The starting design, a 67-residue minibinder, lay with its second helix against a STAS domain-containing protein from Emticicia. Every structure here was predicted and every change in binding came from a computational assessment of the interface, so nothing was measured.

Target sequence: MSYSVEKTEHYALIQLNESKFDKSITGEIEKQIVVLYREGLTNMIVDFSKVLEIDETGLSLLRKATRVCRTEQGLFIVCTKDDDILDLIDGEKIPEIVLLPTVDEGIDAVFMNDLENDFREENDDEFDLGEDNGFTEGKF

Starting binder sequence: PPPPARRRERISFKELEAAVVEARSGMSELDVAIEIAELRMMLRMARHMSPGERAELMRRIYRRFMQ

Structure prediction before any mutation:
Amino acid sequence: MSYSVEKTEHYALIQLNESKFDKSITGEIEKQIVVLYREGLTNMIVDFSKVLEIDETGLSLLRKATRVCRTEQGLFIVCTKDDDILDLIDGEKIPEIVLLPTVDEGIDAVFMNDLENDFREENDDEFDLGEDNGFTEGKF
Amino acid sequence: PPPPARRRERISFKELEAAVVEARSGMSELDVAIEIAELRMMLRMARHMSPGERAELMRRIYRRFMQ
Repeated sequence: MSYSVEKTEHYALIQLNESKFDKSITGEIEKQIVVLYREGLTNMIVDFSKVLEIDETGLSLLRKATRVCRTEQGLFIVCTKDDDILDLIDGEKIPEIVLLPTVDEGIDAVFMNDLENDFREENDDEFDLGEDNGFTEGKF
Repeated sequence: PPPPARRRERISFKELEAAVVEARSGMSELDVAIEIAELRMMLRMARHMSPGERAELMRRIYRRFMQ
């Protein structure tokens, strides 16, 4: 299979089995990213460990996927140790993309990001201690 | 049950998302998803604004996404 997708409660893992991340696969990966987003999975980890080549179409997809995940406060993570791939991605200057050597490190990053988001939401709600009673007359 | 009628000028998230999708039928699905994510972010920001600021943000949202 050219790729596989594993879903968990906290992230989706996309494992690439082809050496090229170009037009031959990016259309399918884009469709999967849209499906995952619509299902509410905004943390996505892509295992690039077998990928040796990426073209402009592949780089454009990484940029868009990062944008949708980060806008929803999730992470888009590319996992590889390949210096040539890392150099190409770094040259694209994709804001907020996460590059890590291994999938396990990607999983750790997702859990830390989700924990931070949960704490941030609790702090934002601290003046609404009586959330059930926050609709008293005169206040909504 | 169906969402509240728009006669009250309240915005259902699903109504806004549907309008964004309808207006952008020629765009890639991922580009539309990015737009929807941005809409959701702006609506999250609105929760923390004064009534005057919220009204202005909602006008910007309508101009950007409903046209």

The binder's Leu30 and Ile34 rested on a patch formed by target Glu30, Val34, Lys64, Arg67 and Val68. Its Ala33, Ala37 and Met41 continued the contact across target Tyr37, Thr71 and Glu72. Around this core, binder Glu29, Asp31 and Glu38 formed salt bridges with target Arg38, Lys64 and Arg67, respectively, while Arg40 and Arg44 paired with target Glu72. Each mutant was built from and compared with the incumbent, the best design so far. Below, residues are the binder's unless assigned to the target.

Proline in place of Ser28 was predicted to improve binding. In the loop before the second helix, serine had grazed target Glu30 and Lys64, whereas proline grazed only the glutamate. The binder shifted, and Arg47 gained a salt bridge to target Asp124. Proline restricts the backbone and may have steadied the loop. This mutant became the incumbent.

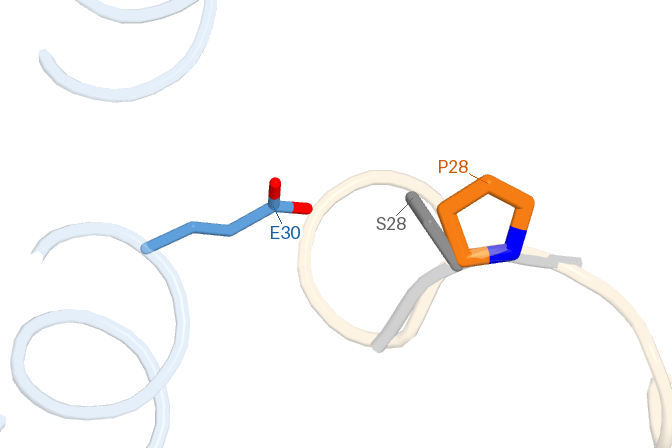
Proline in place of Ser28 near target Glu30, with the old binder overlaid on the new pose, the old side chain gray, the new one orange and target residues blue. Each close-up shows one of several predicted models, with close polar atoms joined by dashes; the text follows the consensus of the predictions, so the two can differ.

Valine in place of Phe13, methionine in place of Glu38 and methionine in place of Arg54 were together predicted to impair binding severely. No reliable pose emerged. Phe13 had only brushed target Phe127, and Arg54 had no stable contact. Methionine could not preserve Glu38's salt bridge to target Arg67, a plausible but unisolated cause.

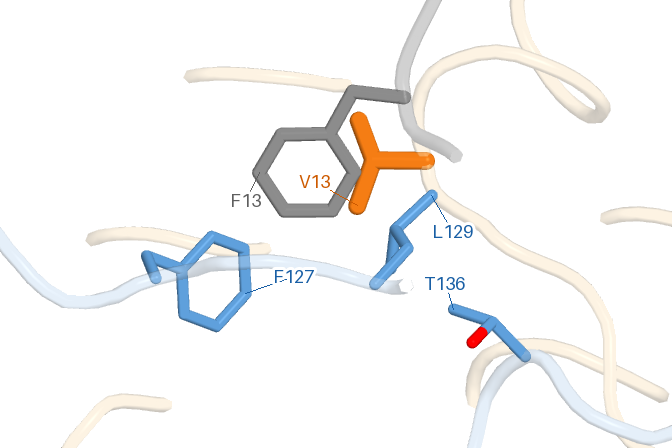
Valine in place of Phe13, overlaid on the earlier pose with target Phe127, Leu129 and Thr136.

A large loss of predicted binding followed phenylalanine in place of Leu16, lysine in place of Leu30 and methionine in place of Ile34. The binder could not be placed with confidence. Leu16 had been outside the interface, but the other two belonged to its core, and lysine would have brought a positive charge beside target Lys64.

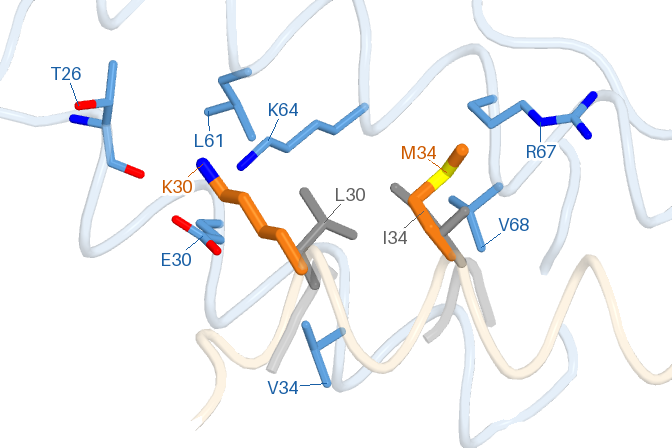
Lysine in place of Leu30 and methionine in place of Ile34, overlaid on the earlier pose with target Val34, Lys64 and Val68.

Alanine in place of Met27 was predicted to impair binding. Neither loop residue held a steady contact with the target. The shifted binder gained backbone hydrogen bonds from Ile11 and Phe13 to target Phe127 and Asp125, so the contacts did not explain the decline.

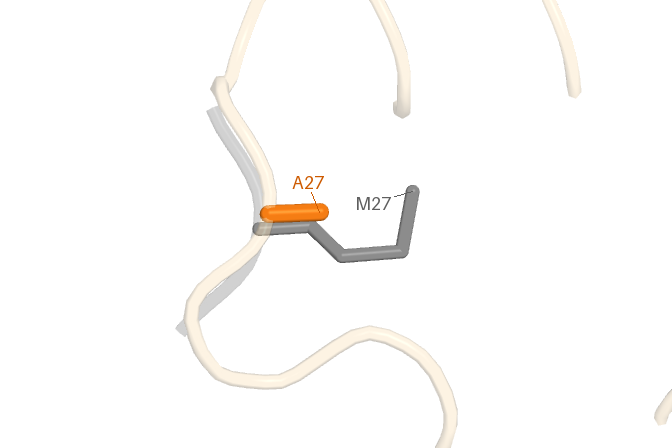
Alanine in place of Met27, with the old binder overlaid on the new pose and no target residue near enough to draw.

Leucine in place of Ile11, glycine in place of Pro28 and valine in place of Ala33 also impaired predicted binding. Position 11 traded a faint contact with target Leu129 for one with Phe135. Valine reached beyond target Tyr37 to Val34 and Val68, while glycine lost touch with target Glu30. A looser loop or a displaced helix may have outweighed the extra packing.

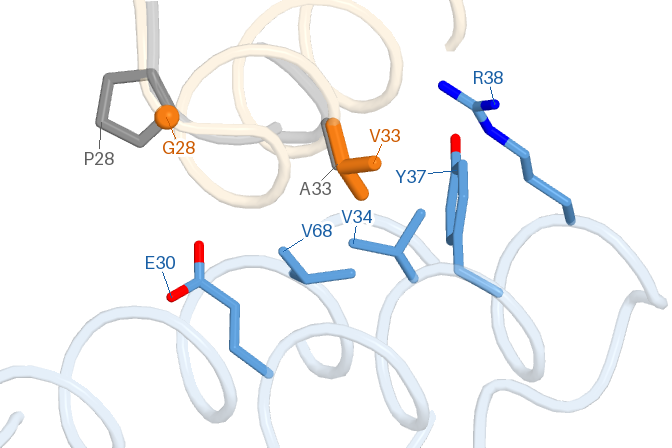
Valine in place of Ala33 and glycine in place of Pro28, with target Glu30, Val34, Tyr37 and Val68.

Tyrosine in place of Ile34 was predicted to impair binding greatly, leaving no dependable pose. Isoleucine had nestled against target Val68 and the side chains of target Lys64 and Arg67, whose hydrocarbon stems can support nonpolar packing. The long, rigid ring probably did not fit this space.

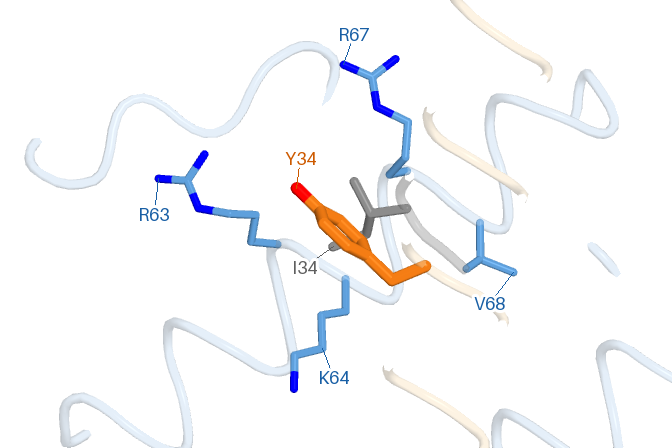
Tyrosine in place of Ile34, with target Lys64, Arg67 and Val68.

With phenylalanine in place of Tyr62, predicted binding was essentially unchanged. This third-helix position made no lasting target contact with or without its hydroxyl. Although the binder moved and Leu16 met target Phe127, the incumbent was retained.

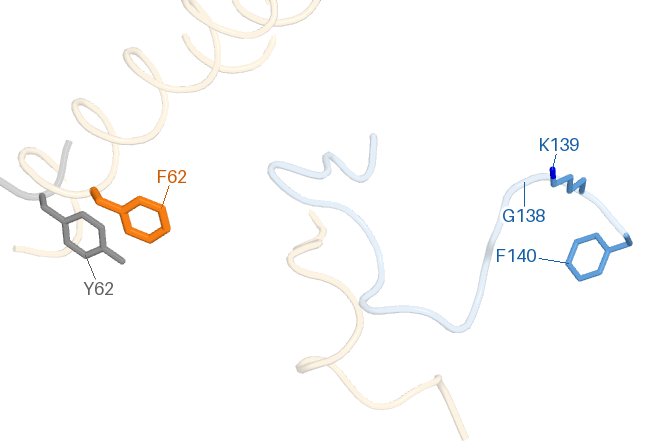
Phenylalanine in place of Tyr62, with target Gly138, Lys139 and Phe140.

Arginine in place of Glu9, glutamine in place of Glu15 and histidine in place of Glu29 were predicted to impair binding sharply. Arg9 and the neighboring Arg8 gained salt bridges to target Asp132 and Asp128, while position 15 stayed out of contact. Histidine still lay against target Val34 but lost the bridge to target Arg38, and Arg47 parted from target Asp124. The new charge pairs apparently did not compensate for the rearrangement.

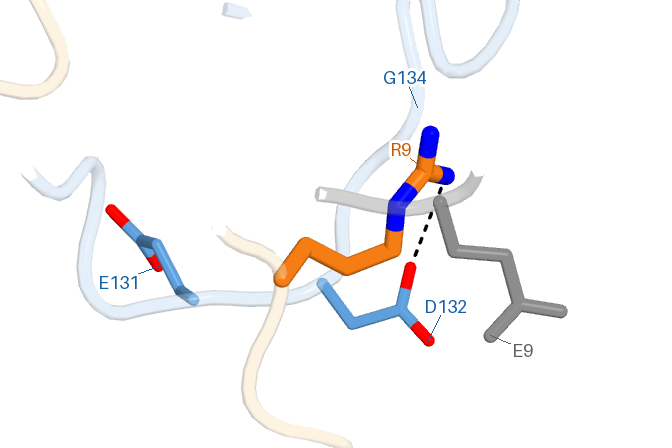
Arginine in place of Glu9 near target Glu131 and Asp132, with the old binder overlaid on the new pose.

Predicted binding fell steeply with valine in place of Ala33, asparagine in place of Ala37 and threonine in place of Met41. No credible pose remained. The original residues had covered target Tyr37, Thr71 and Glu72, with Ala37 also hydrogen-bonding to the tyrosine through its backbone. Enlarging both alanines may have prevented a close approach, though the shortened side chain at position 41 could also have contributed.

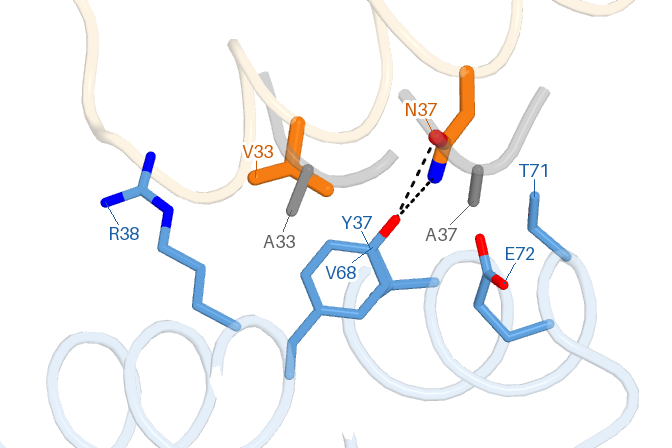
Asparagine in place of Ala37 and valine in place of Ala33, with target Tyr37, Thr71 and Glu72.

Glycine in place of Arg8, phenylalanine in place of Ser12 and arginine in place of His48 were predicted to improve binding. None of the old residues had engaged the target steadily. Glycine remained free and phenylalanine skimmed target Phe140, while Arg48 took over the salt bridge to target Asp124 from Arg47. That pairing may have been better placed, but its contribution was not isolated. All three changes were carried forward.

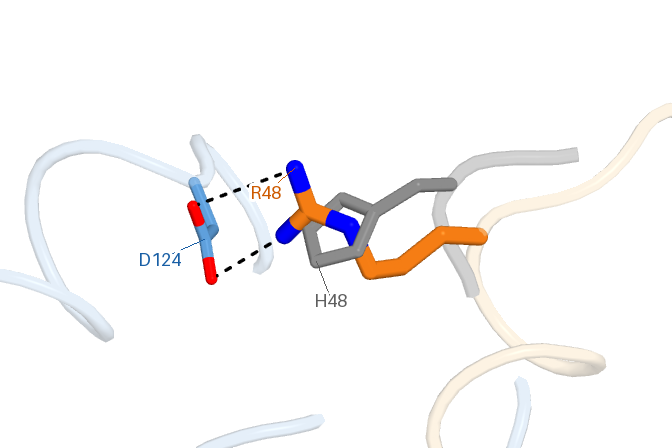
Arginine in place of His48 near target Asp124, with the old binder overlaid on the new pose.

Asparagine in place of Gly26, alanine in place of Met27 and serine in place of Glu29 improved predicted binding. Serine gave up the salt bridge to target Arg38 and only grazed target Val34, but Asn26 now brushed that arginine and the backbone of Ala27 hydrogen-bonded to it. In the shifted pose, Arg24 packed and hydrogen-bonded with target Tyr37 and paired with target Glu72. Phe13 left target Phe135, and Arg40 lost a hydrogen bond to target Tyr37. Since Ala27 alone had been unfavorable, its effect seemed to depend on context. This mutant became the incumbent.

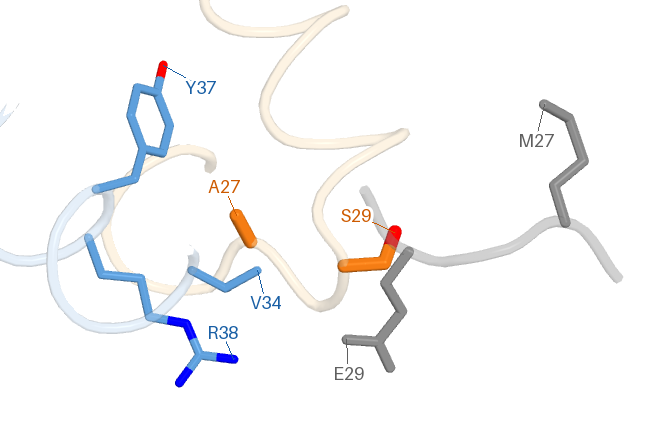
Serine in place of Glu29 and alanine in place of Met27, with target Val34, Tyr37 and Arg38.

Methionine in place of Leu30, glutamate in place of Arg40 and valine in place of Leu43 were predicted to impair binding. Methionine reached target Ile33 but lost target Val68, and valine merely brushed target Phe127. Target Tyr37 gained contact with Ala27 and lost it with Ala37. The likeliest liability was Glu40, which turned a salt bridge with target Glu72 into a meeting of like charges.

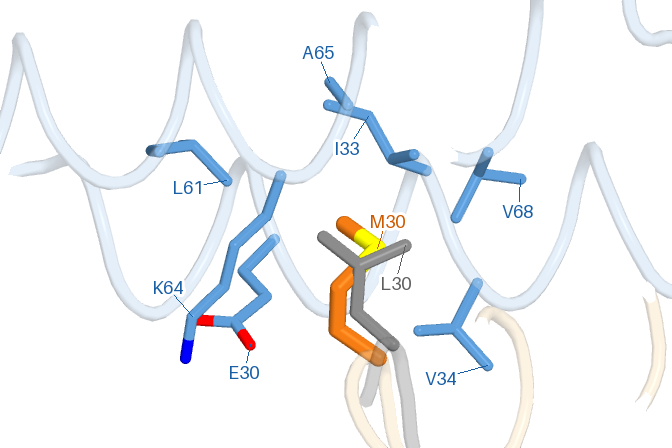
Methionine in place of Leu30, with target Glu30, Ile33, Val34, Lys64 and Val68.

Alanine in place of Leu30 was enough to impair predicted binding severely. Leucine had spanned target Glu30, Val34, Lys64 and Val68, and without it no convincing pose was found. A methyl group was presumably too small to fill this largely nonpolar hollow.

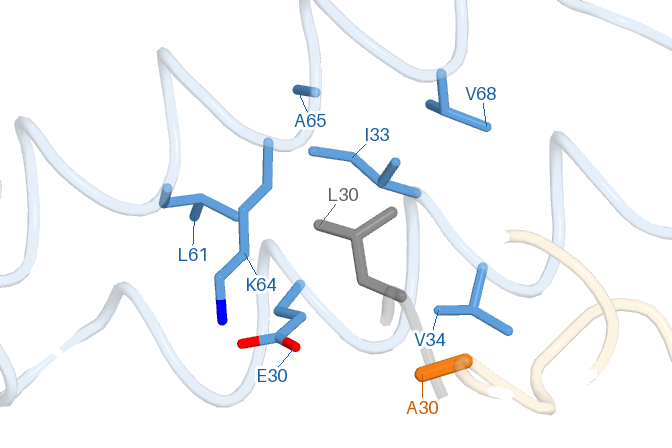
Alanine in place of Leu30, overlaid on the earlier pose with target Glu30, Val34, Lys64 and Val68.

Tryptophan in place of Ile11, valine in place of Phe13 and valine in place of Leu30 lowered predicted binding. Positions 11 and 13 had no steady contacts before or after. Val30 retained target Glu30 and Lys64 but fell short of target Val34 and Val68, suggesting an underfilled hollow. Ala27, Asp31 and Ala33 gained packing as the binder moved, but Arg24 lost target Glu72 and Ala37 no longer packed against target Tyr37.

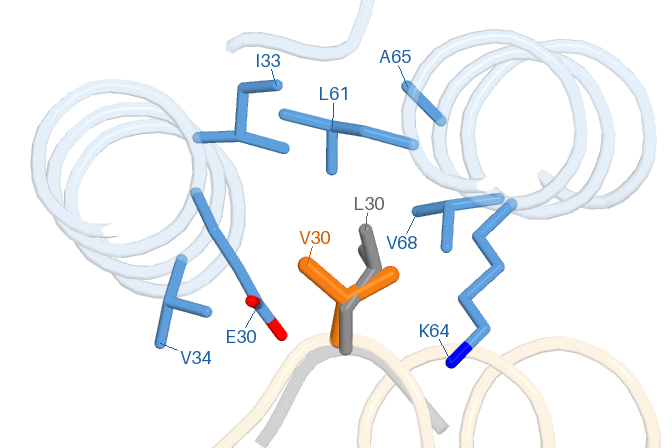
Valine in place of Leu30, with target Glu30, Val34, Lys64 and Val68.

Glutamine in place of Arg24, proline in place of Asp31 and tryptophan in place of Arg40 were predicted to impair binding heavily. The pose became uncertain. These changes removed the charges that had paired with target Glu72 and Lys64, and proline may also have disturbed the second helix. Their effects could not be separated.

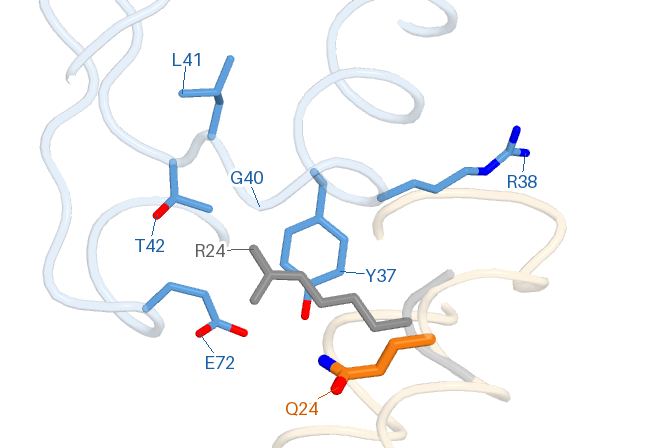
Glutamine in place of Arg24, overlaid on the earlier pose with target Tyr37, Arg38 and Glu72.

Predicted binding was much poorer with glutamate in place of Leu30, glutamine in place of Arg44 and valine in place of Arg54. Again no pose was trustworthy. Arg54 had been free of the target, whereas Arg44 had hydrogen-bonded to the backbone of target Thr71 and leaned on target Gln73. Burying a carboxylate in the leucine's hollow, beside target Glu30, was probably costly.

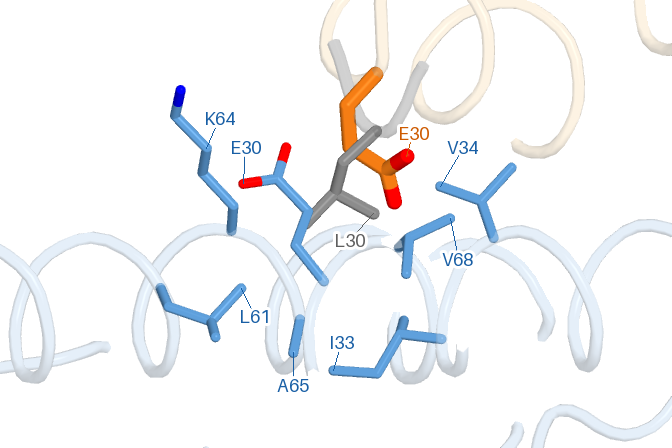
Glutamate in place of Leu30, overlaid on the earlier pose with target Glu30, Val34, Lys64 and Val68.

Methionine in place of Arg24, glutamine in place of Ala55 and leucine in place of Met58 were predicted to improve binding. Methionine kept the packing against target Tyr37 while giving up arginine's hydrogen bond and its bridge to target Glu72. In the adjusted pose, Ala27 also met the tyrosine and Arg10 lay against target Asp132. Nonpolar cover for the ring may have helped, although the third-helix changes, both out of contact, could have acted indirectly. This mutant became the incumbent.

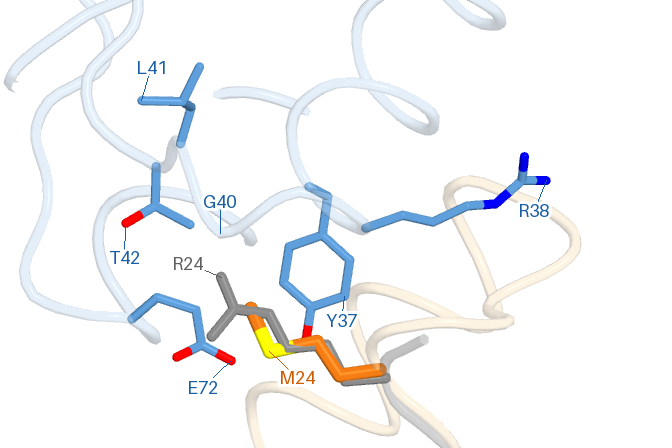
Methionine in place of Arg24, with target Tyr37, Arg38 and Glu72.

Glutamate in place of Ser25, valine in place of Leu30 and glutamate in place of Asp31 were predicted to impair binding substantially. Position 25 still only grazed target Arg38. Valine lost target Val68, and Ala37 ceased packing against target Tyr37. The longer Glu31 preserved the bridge to target Lys64 but approached target Glu30, probably adding repulsion to poorer packing.

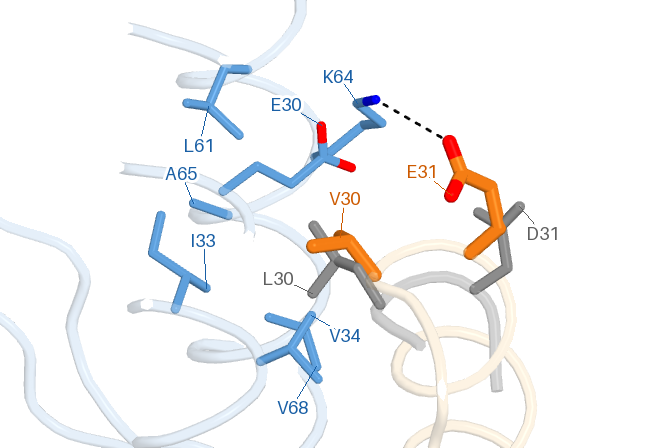
Valine in place of Leu30 and glutamate in place of Asp31, with target Glu30, Lys64 and Val68.

Alanine in place of Ser25 made little difference to predicted binding. Both residues lightly touched target Arg38, suggesting that the hydroxyl contributed little. The incumbent was kept.

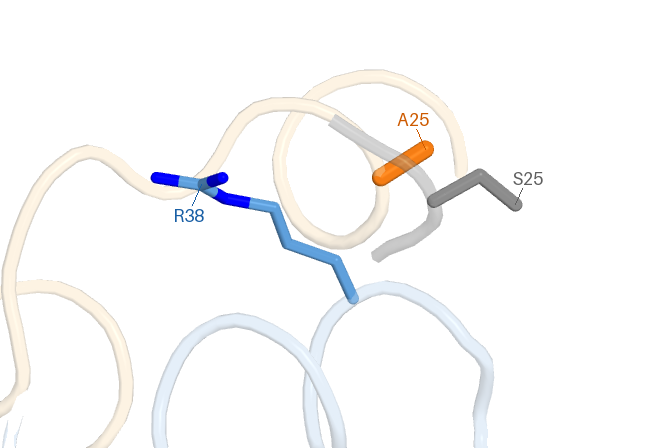
Alanine in place of Ser25, with target Arg38.

The best design overall carried Gly8, Phe12, Met24, Asn26, Ala27, Pro28, Ser29, Arg48, Gln55 and Leu58. Its modelled interface was confident, and it was predicted to bind far better than the starting design.

Final binder sequence: PPPPARRGERIFFKELEAAVVEAMSNAPSLDVAIEIAELRMMLRMARRMSPGERQELLRRIYRRFMQ

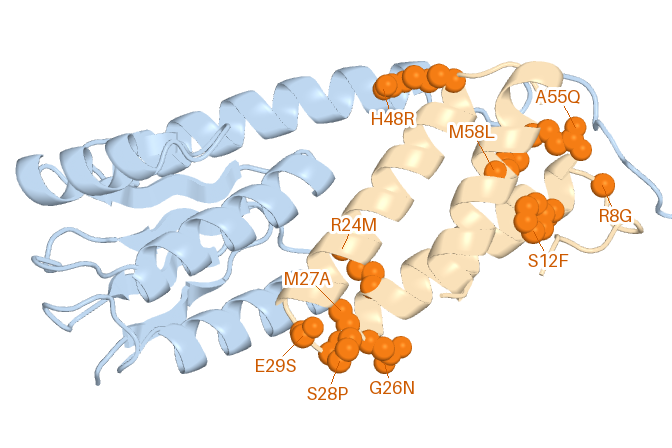
The final complex, with the target pale blue, the binder pale orange and side chains differing from the start as orange spheres.

The predictions favored a closely fitting aliphatic core, with leucine at position 30 and isoleucine at 34 against target Lys64 and Val68. Small residues at 33 and 37 appeared to suit the approach to target Tyr37, which was also covered by Met24, Ala27 and Ile36, while Met41 rested on target Thr71. Proline was preferred at loop position 28.

Around that core, the favored design placed acids at 31 and 38 against target Lys64 and Arg67, arginines at 10, 40 and 48 against target Asp132, Glu72 and Asp124, and Arg44 against the backbone of target Thr71. These assignments were less certain, because none was tested alone. The predictions argued most directly against shrinking Leu30 or putting tyrosine at 34. Mutants that charged position 30, enlarged Ala33 or Ala37, or brought an acid closer to target Glu30 or Glu72 also fared poorly, always alongside other changes.